Target, an EF hand from Necator americanus: MGDAVADALEQLTAEQIEQFRKYFNMFDKENKGYIKATQVGQILRTMGQAFEERDLKQLIKEFDTDGSGEIEFEEFAAMVANFVVNSEDNEGLEEELREAFRLYDKEGNGYINVSDLRDILRALDENVSEEELDEMIAEIDTDGSGTVDFDEFMEMMSGE

Starting design, a three-helix minibinder: MRRVLRKLKFLLRRLERILKRVNRRKRLRFEALVLAIVLYIKIKAFMDESDDPEEKKEGEEIYERLKKLFRKIVEKMKEEKQ

Structure prediction before any mutation:
């Protein structure tokens, strides 16, 4: 428990932590030191954060291991960090991938060839070796077809 | 254009999070590579379409951060070969 909470908190700036405490205190007006797990969704909405209810329920179950329904600040901040800094919304990622694919595929070919992906990777670090580029491309083009279409990108990103 | 910048920063932070994990797992490196490619395409399109110098400057800052993160991917690949 502590390691997962500590890892999540390390991703936050001191300013973010202070902001999260401000929202926590809005809902813990009696200074009990905790909020109800059922309030986390309302706080996220107040912060303007999009989330899926099933993902929130899964996180609550993970952090409320004793089933008390009570969330202390550190646990709250770690849970919120999962939505603010770490997106688990595959629908949002899917849309970003679709947009990137459309922006790249101006000719409407329906795929991205490996040589263009290689050029992009080389542009990101011009000192990368050809062997390293080959290794990266092999991870992306697992079947060696020489092209990658949108459905292949989405399948690979979904963790199959 | 402010919404696009927010989305770019969101994707960049996702890449940063992936890179902080134990990354011996091939899938995490694959996700990082795909995100880097997506960010590259989106940043270049954003800077090409924007006429606002402040937006272009912000896009360039995101691009520089992306390059630093990509270099970390390359460094970890080198460490795995050692």
């Amino acid at each position: 428990m502590g390691d997962a909470v500590a890892d999540a908190l390390e991703q936050l700036t001191a300013e973010q932590i202070e902001q999260f405490r401000k929202y926590f205190n809005m809902f813990d007006k009696e200074n009990k030191g905790y909020i109800k797990a059922t309030q986390v969704g309302q706080i996220l909405r107040t912060m303007g954060q999009a989330f899926e209810e099933r993902d929130l329920k899964q996180l609550i179950k993970e952090f409320d291991t004793d089933g008390s329904g009570e969330i202390e600040f550190e646990e709250f901040a770690a849970m919120v960090a999962n939505f603010v800094v770490n997106s688990e919304d595959n629908e949002g990622l899917e849309e970003e991938l679709r947009e990137a694919f459309r922006l790249y595929d101006k000719e409407g070919n329906g795929y991205i060839n490996v040589s263009d992906l290689r050029d992009i990777l080389r542009a990101l670090d011009e000192n990368v070796s050809e062997e390293e580029l080959d290794e990266m491309i092999a991870e992306i083009d697992t079947d060696g077809s020489g092209t990658v279409d949108f459905d292949e990108f989405m399948e690979m990103m979904s963790g199959e | 254009m402010r919404r696009v910048l927010r989305k770019l920063k969101f994707l960049l932070r996702r890449l940063e999070r992936i890179l902080k994990r134990v990354n011996r797992r091939k899938r995490l490196r694959f996700e990082a590579l795909v995100l880097a490619i997506v960010l590259y395409i989106k940043i270049k399109a954003f800077m090409d379409e924007s006429d606002d110098p402040e937006e272009k400057k912000e896009g360039e800052e995101i691009y520089e951060r992306l390059k630093k993160l990509f270099r970390k991917i390359v460094e970890k690949m080198k460490e795995e070969k050692q």

The structures and the binding effects reported here are all computed; none has been measured.

## Candidate 1: M1S/R6Y/E31Q

When M1S/R6Y/E31Q is modeled, the complex with the target is predicted to be stabilized. M1 lies in the loop before binder helix 1 and has no steady partner before or after its swap. On helix 1, R6 also starts without a steady contact, whereas Y6 packs against the target's D55, L59 and N82. On helix 2, E31 and Q31 both rest on the target's M157, so that swap removes a negative charge without changing the contact. Elsewhere, the binder's R17 gives up an H-bond to the target's N86. The new aromatic surface at Y6 probably contributes to the gain, though the three swaps are not separated. The working design now carries S1, Y6 and Q31.

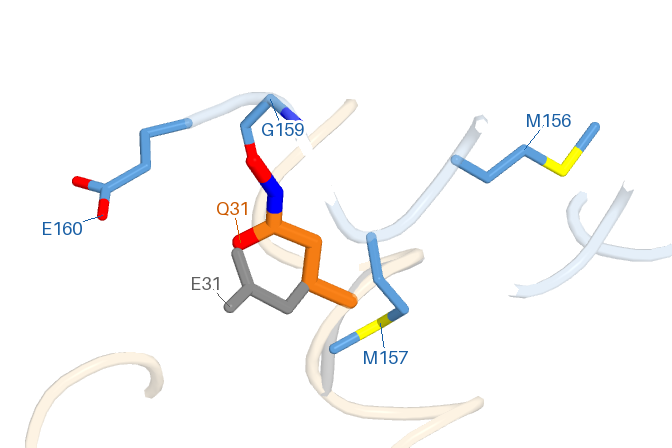
E31Q on the binder, with the old side chain in gray, the new one in orange and the target's M156, M157, G159 and E160 in blue; the old binder is laid onto the new pose. Dashes in these pictures mark polar contacts in a single prediction; the text goes by what most predictions agree on, which may be fewer bonds.

## Candidate 2: R2V/L33R/R65M

Following R2V/L33R/R65M, this binder is expected to bind the target less tightly. R2, on helix 1, packs on the target's Q58, and V2 finds no steady contact. On helix 2, L33 packs on the target's M136; R33 keeps that contact and adds a salt bridge to the target's E139. That bridge comes as the binder's R29 loses its own to the same glutamate. On helix 3, R65 pairs with the target's E52, and M65 cannot. The binder also shifts in its pose, and its F10 leaves the target's V85. The likeliest reason is lost charge pairing, since the bridge gained at R33 only replaces the one lost at R29. The working design is unchanged.

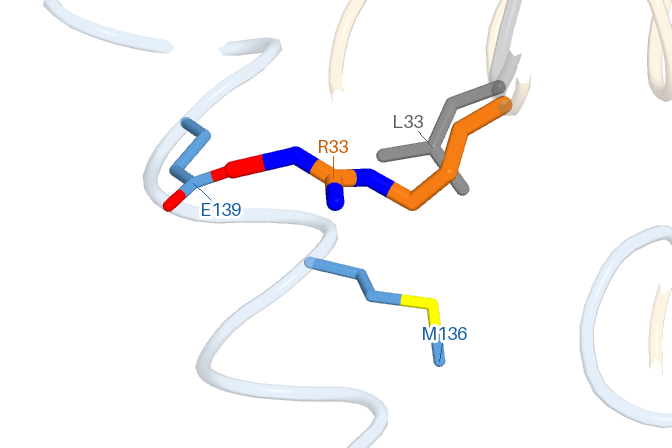
L33R near the target's M136 and E139, with the old binder laid onto the new pose.

## Candidate 3: F10L/R29F/F70L

The F10L/R29F/F70L variant, set against the working design, is predicted to be a much weaker binder of the target. F10, on helix 1, packs on the target's V85, and the smaller L10 has no steady contact. On helix 2, R29 forms a salt bridge with the target's E139, while F29 hardly reaches it. On helix 3, F70 covers the target's L121, L124, D125 and M136; L70 keeps only the two leucines. New contacts appear, including a salt bridge from the binder's R25 to the target's E160, but they do not rescue the prediction. An uncharged ring at position 29 cannot pair with E139, which plausibly accounts for part of the large loss. The set is dropped.

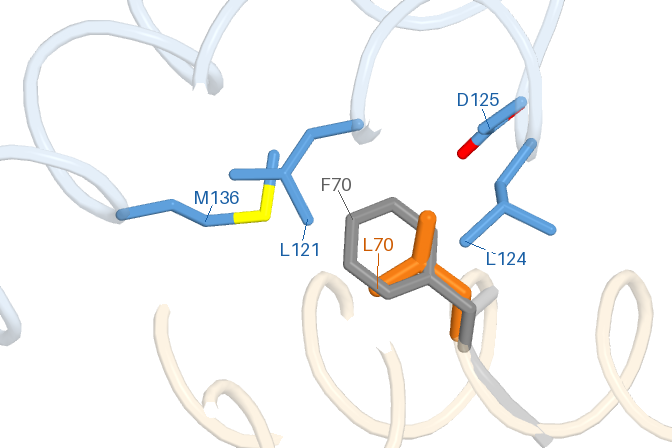
F70L beside the target's L121, L124, D125 and M136, with the old binder laid onto the new pose.

## Candidate 4: L11F/Q31H/V34F

For the binder in complex with the target, L11F/Q31H/V34F is predicted to be an affinity-reducing change. On helix 1, L11 packs on the target's E96, and F11 reaches L93 as well, but the binder's R14 gives up its own contact with L93. On helix 2, Q31 rests on the target's M157; H31 stays there and adds an H-bond to the backbone of the target's M156. V34 packs on the target's F153 and M157, and the larger F34 touches the same pair. These contacts do not explain the loss. Strain from fitting bulkier side chains is possible, but nothing in the contacts demonstrates it. The working design keeps L11, Q31 and V34.

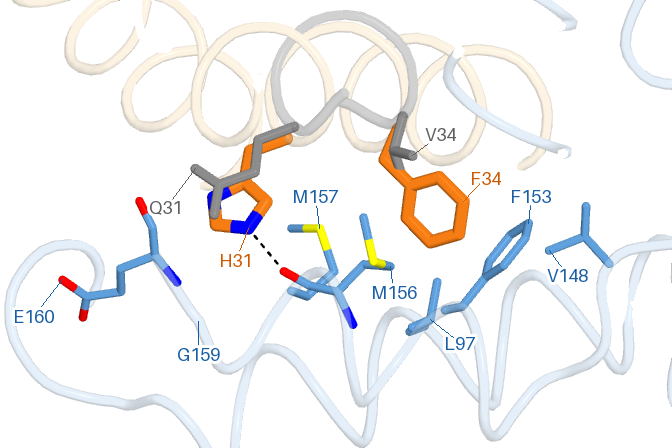
V34F and Q31H, with the target's L97, V148, F153, M156, M157, G159 and E160.

## Candidate 5: R25N/L33N/E58N

In comparison to the working design, the binder carrying R25N/L33N/E58N shows about the same predicted affinity for the target. R25, in the loop between helices 1 and 2, has no steady contact, and neither does N25. On helix 2, L33 packs on the target's M136, while the shorter, polar N33 only grazes M136 and L121. On helix 3, E58 sits near the target's D55, acid facing acid, and N58 ends that clash of charge. Elsewhere, the binder's R27 gains packing on the target's E160, and its K78 loses a salt bridge to the target's E132. Relief at position 58 may offset the losses, but the swaps are not tested apart. The working design stands.

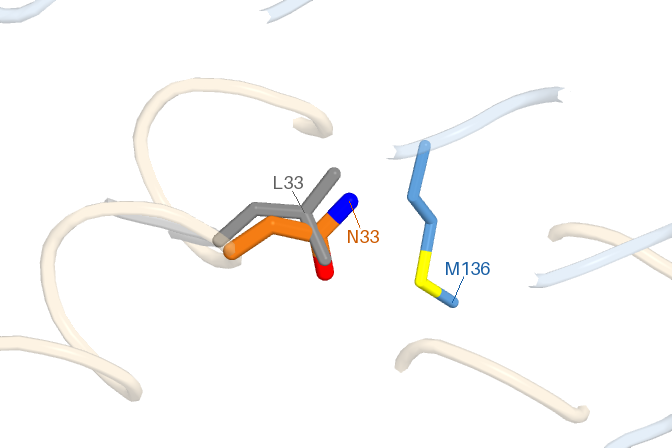
L33N and the target's M136, with the old binder laid onto the new pose.

## Candidate 6: R2H/L33H/E58W

Binding of this binder to the target, given R2H/L33H/E58W, is predicted to drop. H2, on helix 1, loses the packing that R2 has on the target's Q58. On helix 2, H33 still packs on the target's M136, as L33 does. On helix 3, W58 removes the acid beside the target's D55 but makes no steady contact of its own. The binder's M77 also leaves the target's E135. Against this, the binder's K20 gains a salt bridge to the target's D7, and its R17 an H-bond to the target's Q11. With contacts moving both ways, the cause of the drop stays open. None of these swaps is carried forward.

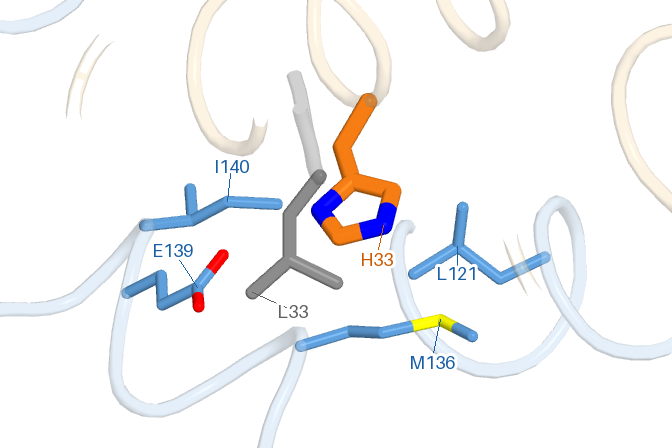
L33H among the target's L121, M136, E139 and I140.

## Candidate 7: F30R/E58D/K67F

When F30R/E58D/K67F is modeled, the complex with the target is predicted to be essentially unaffected. On helix 2, F30 packs on the target's E139, I140 and M156; R30 keeps E139 and M156 but gives up I140. On helix 3, D58 no longer crowds the target's D55 as E58 does, and K67 and F67 both pack on the target's L124. The binder's R17 gains a salt bridge to the target's D89, while its K78 loses one to E132. These exchanged charge pairs may roughly balance. The working design remains as it is, with F30 in place.

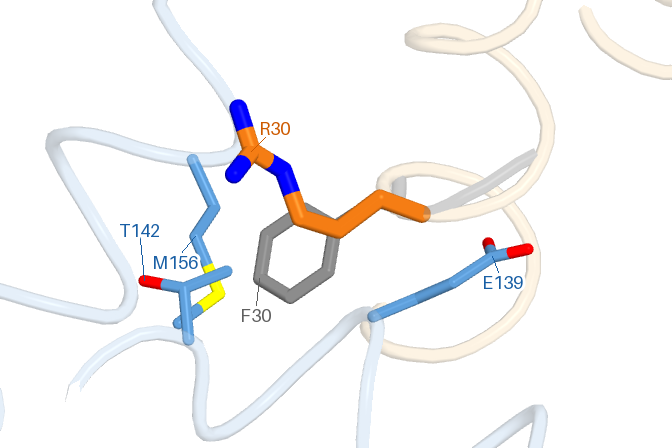
F30R with the target's E139, T142 and M156, the old binder laid onto the new pose.

## Candidate 8: K7R/F30R/K78R

Following K7R/F30R/K78R, this binder is expected to bind the target more tightly. On helix 1, K7 has only a marginal contact with the target's E96, whereas R7 forms salt bridges with both E96 and E99. On helix 2, R30 again packs on the target's E139 and M156 without F30's contact to I140. On helix 3, R78 retains K78's salt bridge to the target's E132 and adds packing against it. The likely theme is better pairing of positive side chains with the target's acids, most visibly at position 7. F30R did not improve the prediction in its earlier combination, so it cannot be credited alone. R7, R30 and R78 join the working design.

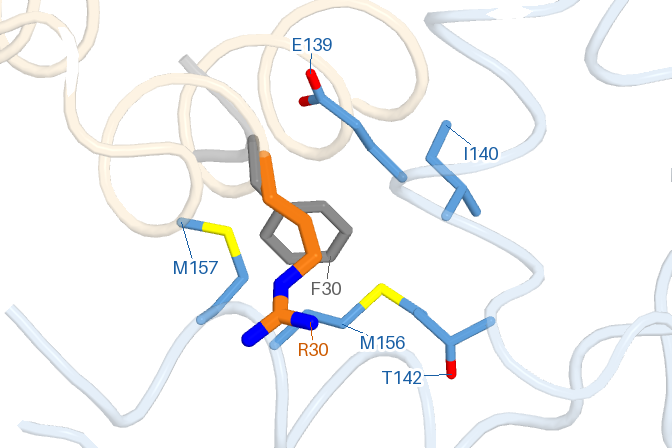
F30R with the target's E139, I140, T142, M156 and M157.

## Candidate 9: R3Y/V4E/F10M

The R3Y/V4E/F10M variant, set against the working design, is predicted to be a roughly equivalent binder of the target. All three positions are on helix 1. R3 makes only light contact with the target's A4, D7 and N82, while Y3 forms an H-bond to the target's N86. V4 has no steady contact, and E4 comes close to the target's E99, an unfavorable pairing of like charges. F10, now without a steady contact, becomes M10, which just reaches the target's A50 and S87. The binder's Y6 loses its packing on D55 and L59. The new H-bond may be offset by the repulsion at E4. The working design does not change.

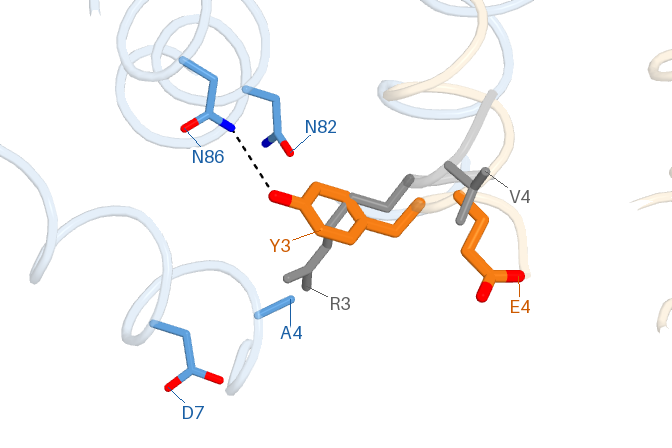
R3Y and V4E near the target's A4, D7, N82 and N86.

## Candidate 10: V4M/F10M/K81H

For the binder in complex with the target, V4M/F10M/K81H is predicted to be a nearly affinity-neutral change. On helix 1, M4 and M10 gain only faint contacts, with the target's E99 and F83 respectively, where V4 and F10 have none that hold. Near the end of helix 3, K81 forms a salt bridge with the target's E135, and H81 replaces it with an H-bond. The binder's Y6 also gains packing on the target's F83, and its R29 a salt bridge to E135. Because H81 still engages E135 through a polar contact, little may be lost there. The working design retains V4, F10 and K81.

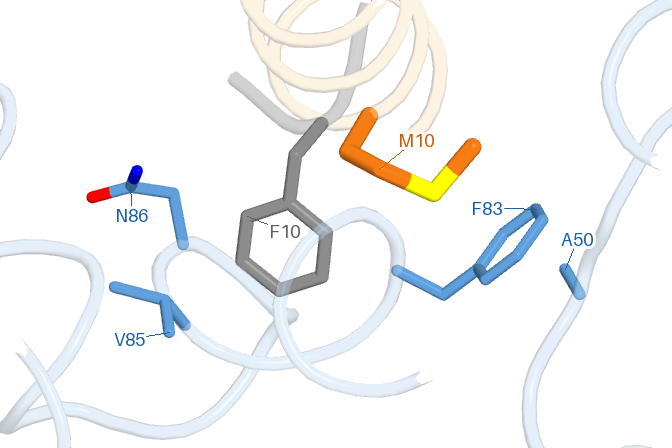
F10M with the target's A50, F83, V85 and N86.

## Candidate 11: R30W/Y63M/V74Y

In comparison to the working design, the binder carrying R30W/Y63M/V74Y shows a predicted loss of affinity for the target. On helix 2, W30 packs on the target's E139 and M156, just as R30 does. On helix 3, Y63 lightly touches the target's A123 and L124, and M63 has no steady contact. V74 packs on the target's V128; Y74 adds packing on E132 and M136 and an H-bond to E132. Even so, the binder's R29 loses both its packing and its salt bridge with the target's E139. That lost charge pair is a plausible reason why the added contacts at Y74 bring no benefit. The swaps are set aside.

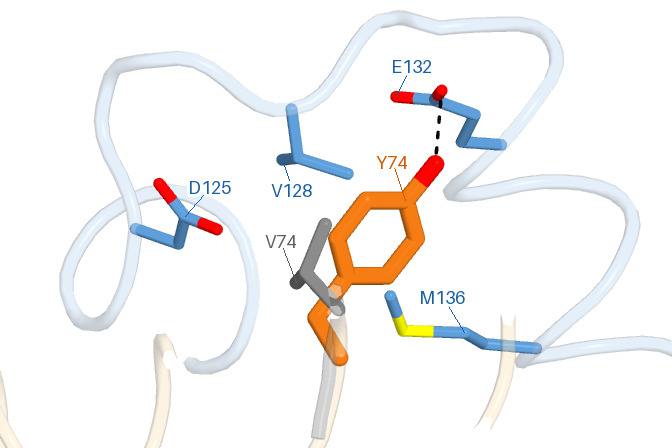
V74Y with the target's D125, V128, E132 and M136.

## Candidate 12: Y63M/K72E/K81H

Binding of this binder to the target, given Y63M/K72E/K81H, is predicted to stay about level. All three positions are on helix 3. Y63 touches the target's A123 and L124 lightly, and M63 keeps a slight contact with L124 alone. K72 and E72 both lack a steady partner. At position 81, the lysine's salt bridge to the target's E135 again becomes a histidine H-bond. The small changes in contact fit the small change in prediction. The working design continues with Y63, K72 and K81.

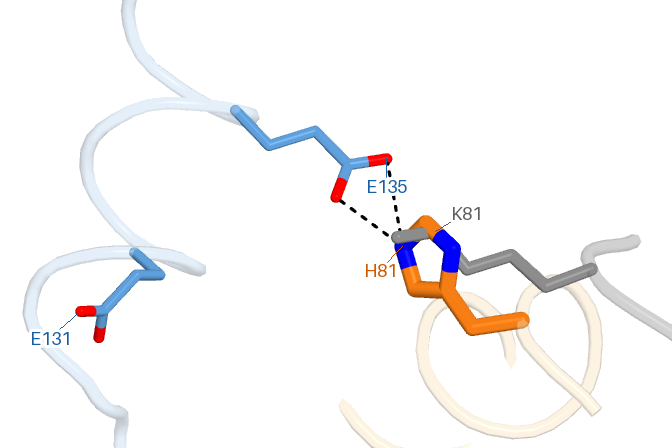
K81H beside the target's E131 and E135.

## Candidate 13: R3P/R14K/R29E

When R3P/R14K/R29E is modeled, the complex with the target is predicted to be destabilized. On helix 1, P3 loses R3's light contacts with the target's A4, D7 and N82. R14 packs on the target's E88 and L93; K14 keeps L93 and moves to D89, where it forms a salt bridge. On helix 2, R29 packs on and pairs with the target's E139, but E29 has no steady contact. The pose shifts, and the binder's R2 and Y6 lose packing while its R30 gains a salt bridge to the target's E160. Putting a negative charge where R29 met an acid is the clearest likely cause. The working design holds.

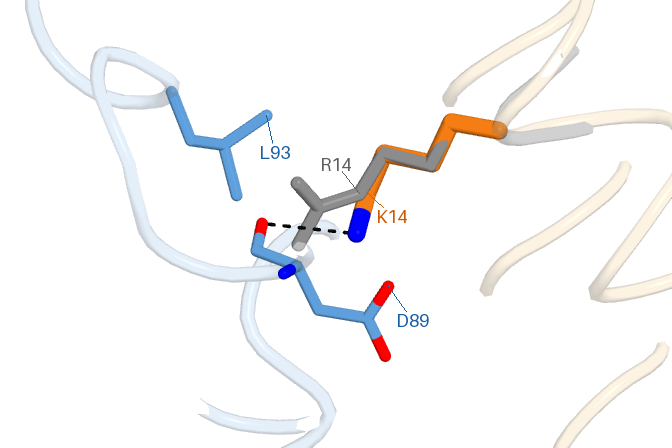
R14K with the target's D89 and L93, the old binder laid onto the new pose.

## Candidate 14: R7L/Q31Y/A36E

Following R7L/Q31Y/A36E, this binder is expected to bind the target less tightly. On helix 1, L7 still packs on the target's E96 but loses R7's salt bridges to E96 and E99. On helix 2, Y31 and Q31 share the same contact with the target's M157. A36 barely meets the target's L124, while E36 packs on it. Other polar contacts go too: the binder's R17 loses a salt bridge to the target's E88, and its K42 an H-bond to the backbone of E96. An uncharged side chain at position 7 cannot pair with the acids there, which probably contributes to the loss. R7, Q31 and A36 stay.

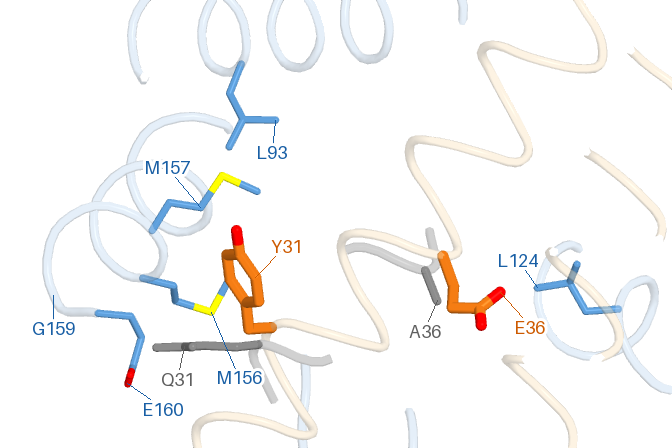
Q31Y and A36E, with the target's L93, L124, M156, M157, G159 and E160.

## Candidate 15: R17G/R29E/R78L

The R17G/R29E/R78L variant, set against the working design, is predicted to be a far weaker binder of the target. On helix 1, R17 forms a salt bridge with the target's E88, and G17 has no side chain to replace it. On helix 2, E29 loses R29's packing and salt bridge with E139. On helix 3, L78 still packs on the target's E132 but cannot pair with its charge. New salt bridges from the binder's K26 to the target's E139 and from its R71 to D125 do not make up the difference. Removing several positive charges that face acids is the probable reason, with the shares unresolved. The working design is kept.

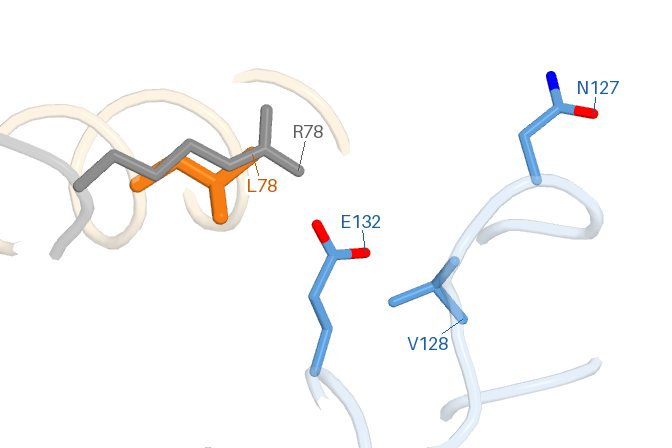
R78L with the target's N127, V128 and E132.

## Candidate 16: F10M/R13W/R78I

For the binder in complex with the target, F10M/R13W/R78I is predicted to be a nearly affinity-neutral change. On helix 1, M10 gains packing on the target's N82, and W13 moves to N82 from the A50 contact made by R13. On helix 3, I78 packs on the target's E132 but loses R78's salt bridge. The binder's R2 and Y6 also give up packing on Q58, D55 and L59, while its R71 gains a salt bridge to the target's D125. That new charge pair may partly compensate for the one lost at position 78. The working design is not replaced.

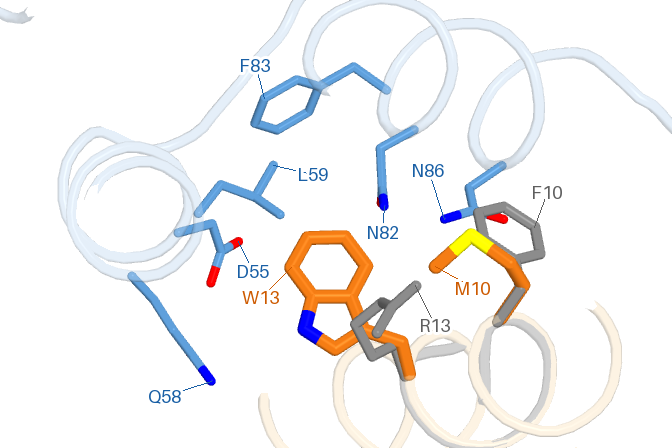
R13W and F10M near the target's D55, Q58, L59, N82, F83 and N86, with the old binder laid onto the new pose.

## Overall best

The best design is the one reached with K7R/F30R/K78R, which also carries M1S/R6Y/E31Q. It is predicted to bind far better than the starting design.

Final design: SRRVLYRLKFLLRRLERILKRVNRRKRLRRQALVLAIVLYIKIKAFMDESDDPEEKKEGEEIYERLKKLFRKIVEKMREEKQ

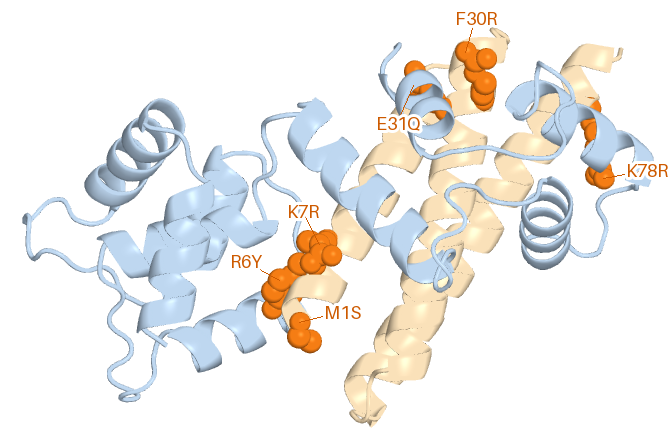
The whole final complex, with the target in pale blue, the binder in pale orange and the side chains that differ from the start as orange spheres.

## What this target wants from a binder

The predictions favor a greasy center flanked by positive charge. On binder helix 2, I37, V38, Y40 and I41 pack among the target's L97, A100, Y104, L117, I120, L121 and L124. These positions were never varied, so their importance is inferred from contacts alone. F70 on helix 3 extends this surface, and F70L appears only within a much weaker combination.

Around that center, the target offers many acids. The most consistent lesson is R29: every candidate that loses its salt bridge to the target's E139 is predicted to be worse, although other changes always accompany it. Keep arginine there, and avoid glutamate or phenylalanine. Arginine at position 7, facing E96 and E99, is also favored, with support from both its arrival and its removal. K42 serves the same acidic patch but was not tested.

Other charges look more negotiable. Position 78 tolerates isoleucine in one combination, and position 81 tolerates histidine, which still reaches E135. Position 33 accepts asparagine in a neutral set, while arginine and histidine appear only in weaker ones. F10M recurs without a clear effect. Y6 belongs to the first improvement, yet its packing can lapse without a predicted penalty.

Extra contacts alone are a poor guide: V74Y and L11F both add them within weaker candidates. The safer course is to preserve the central packing, keep positive side chains opposite the target's acids, and avoid placing new negative charge there.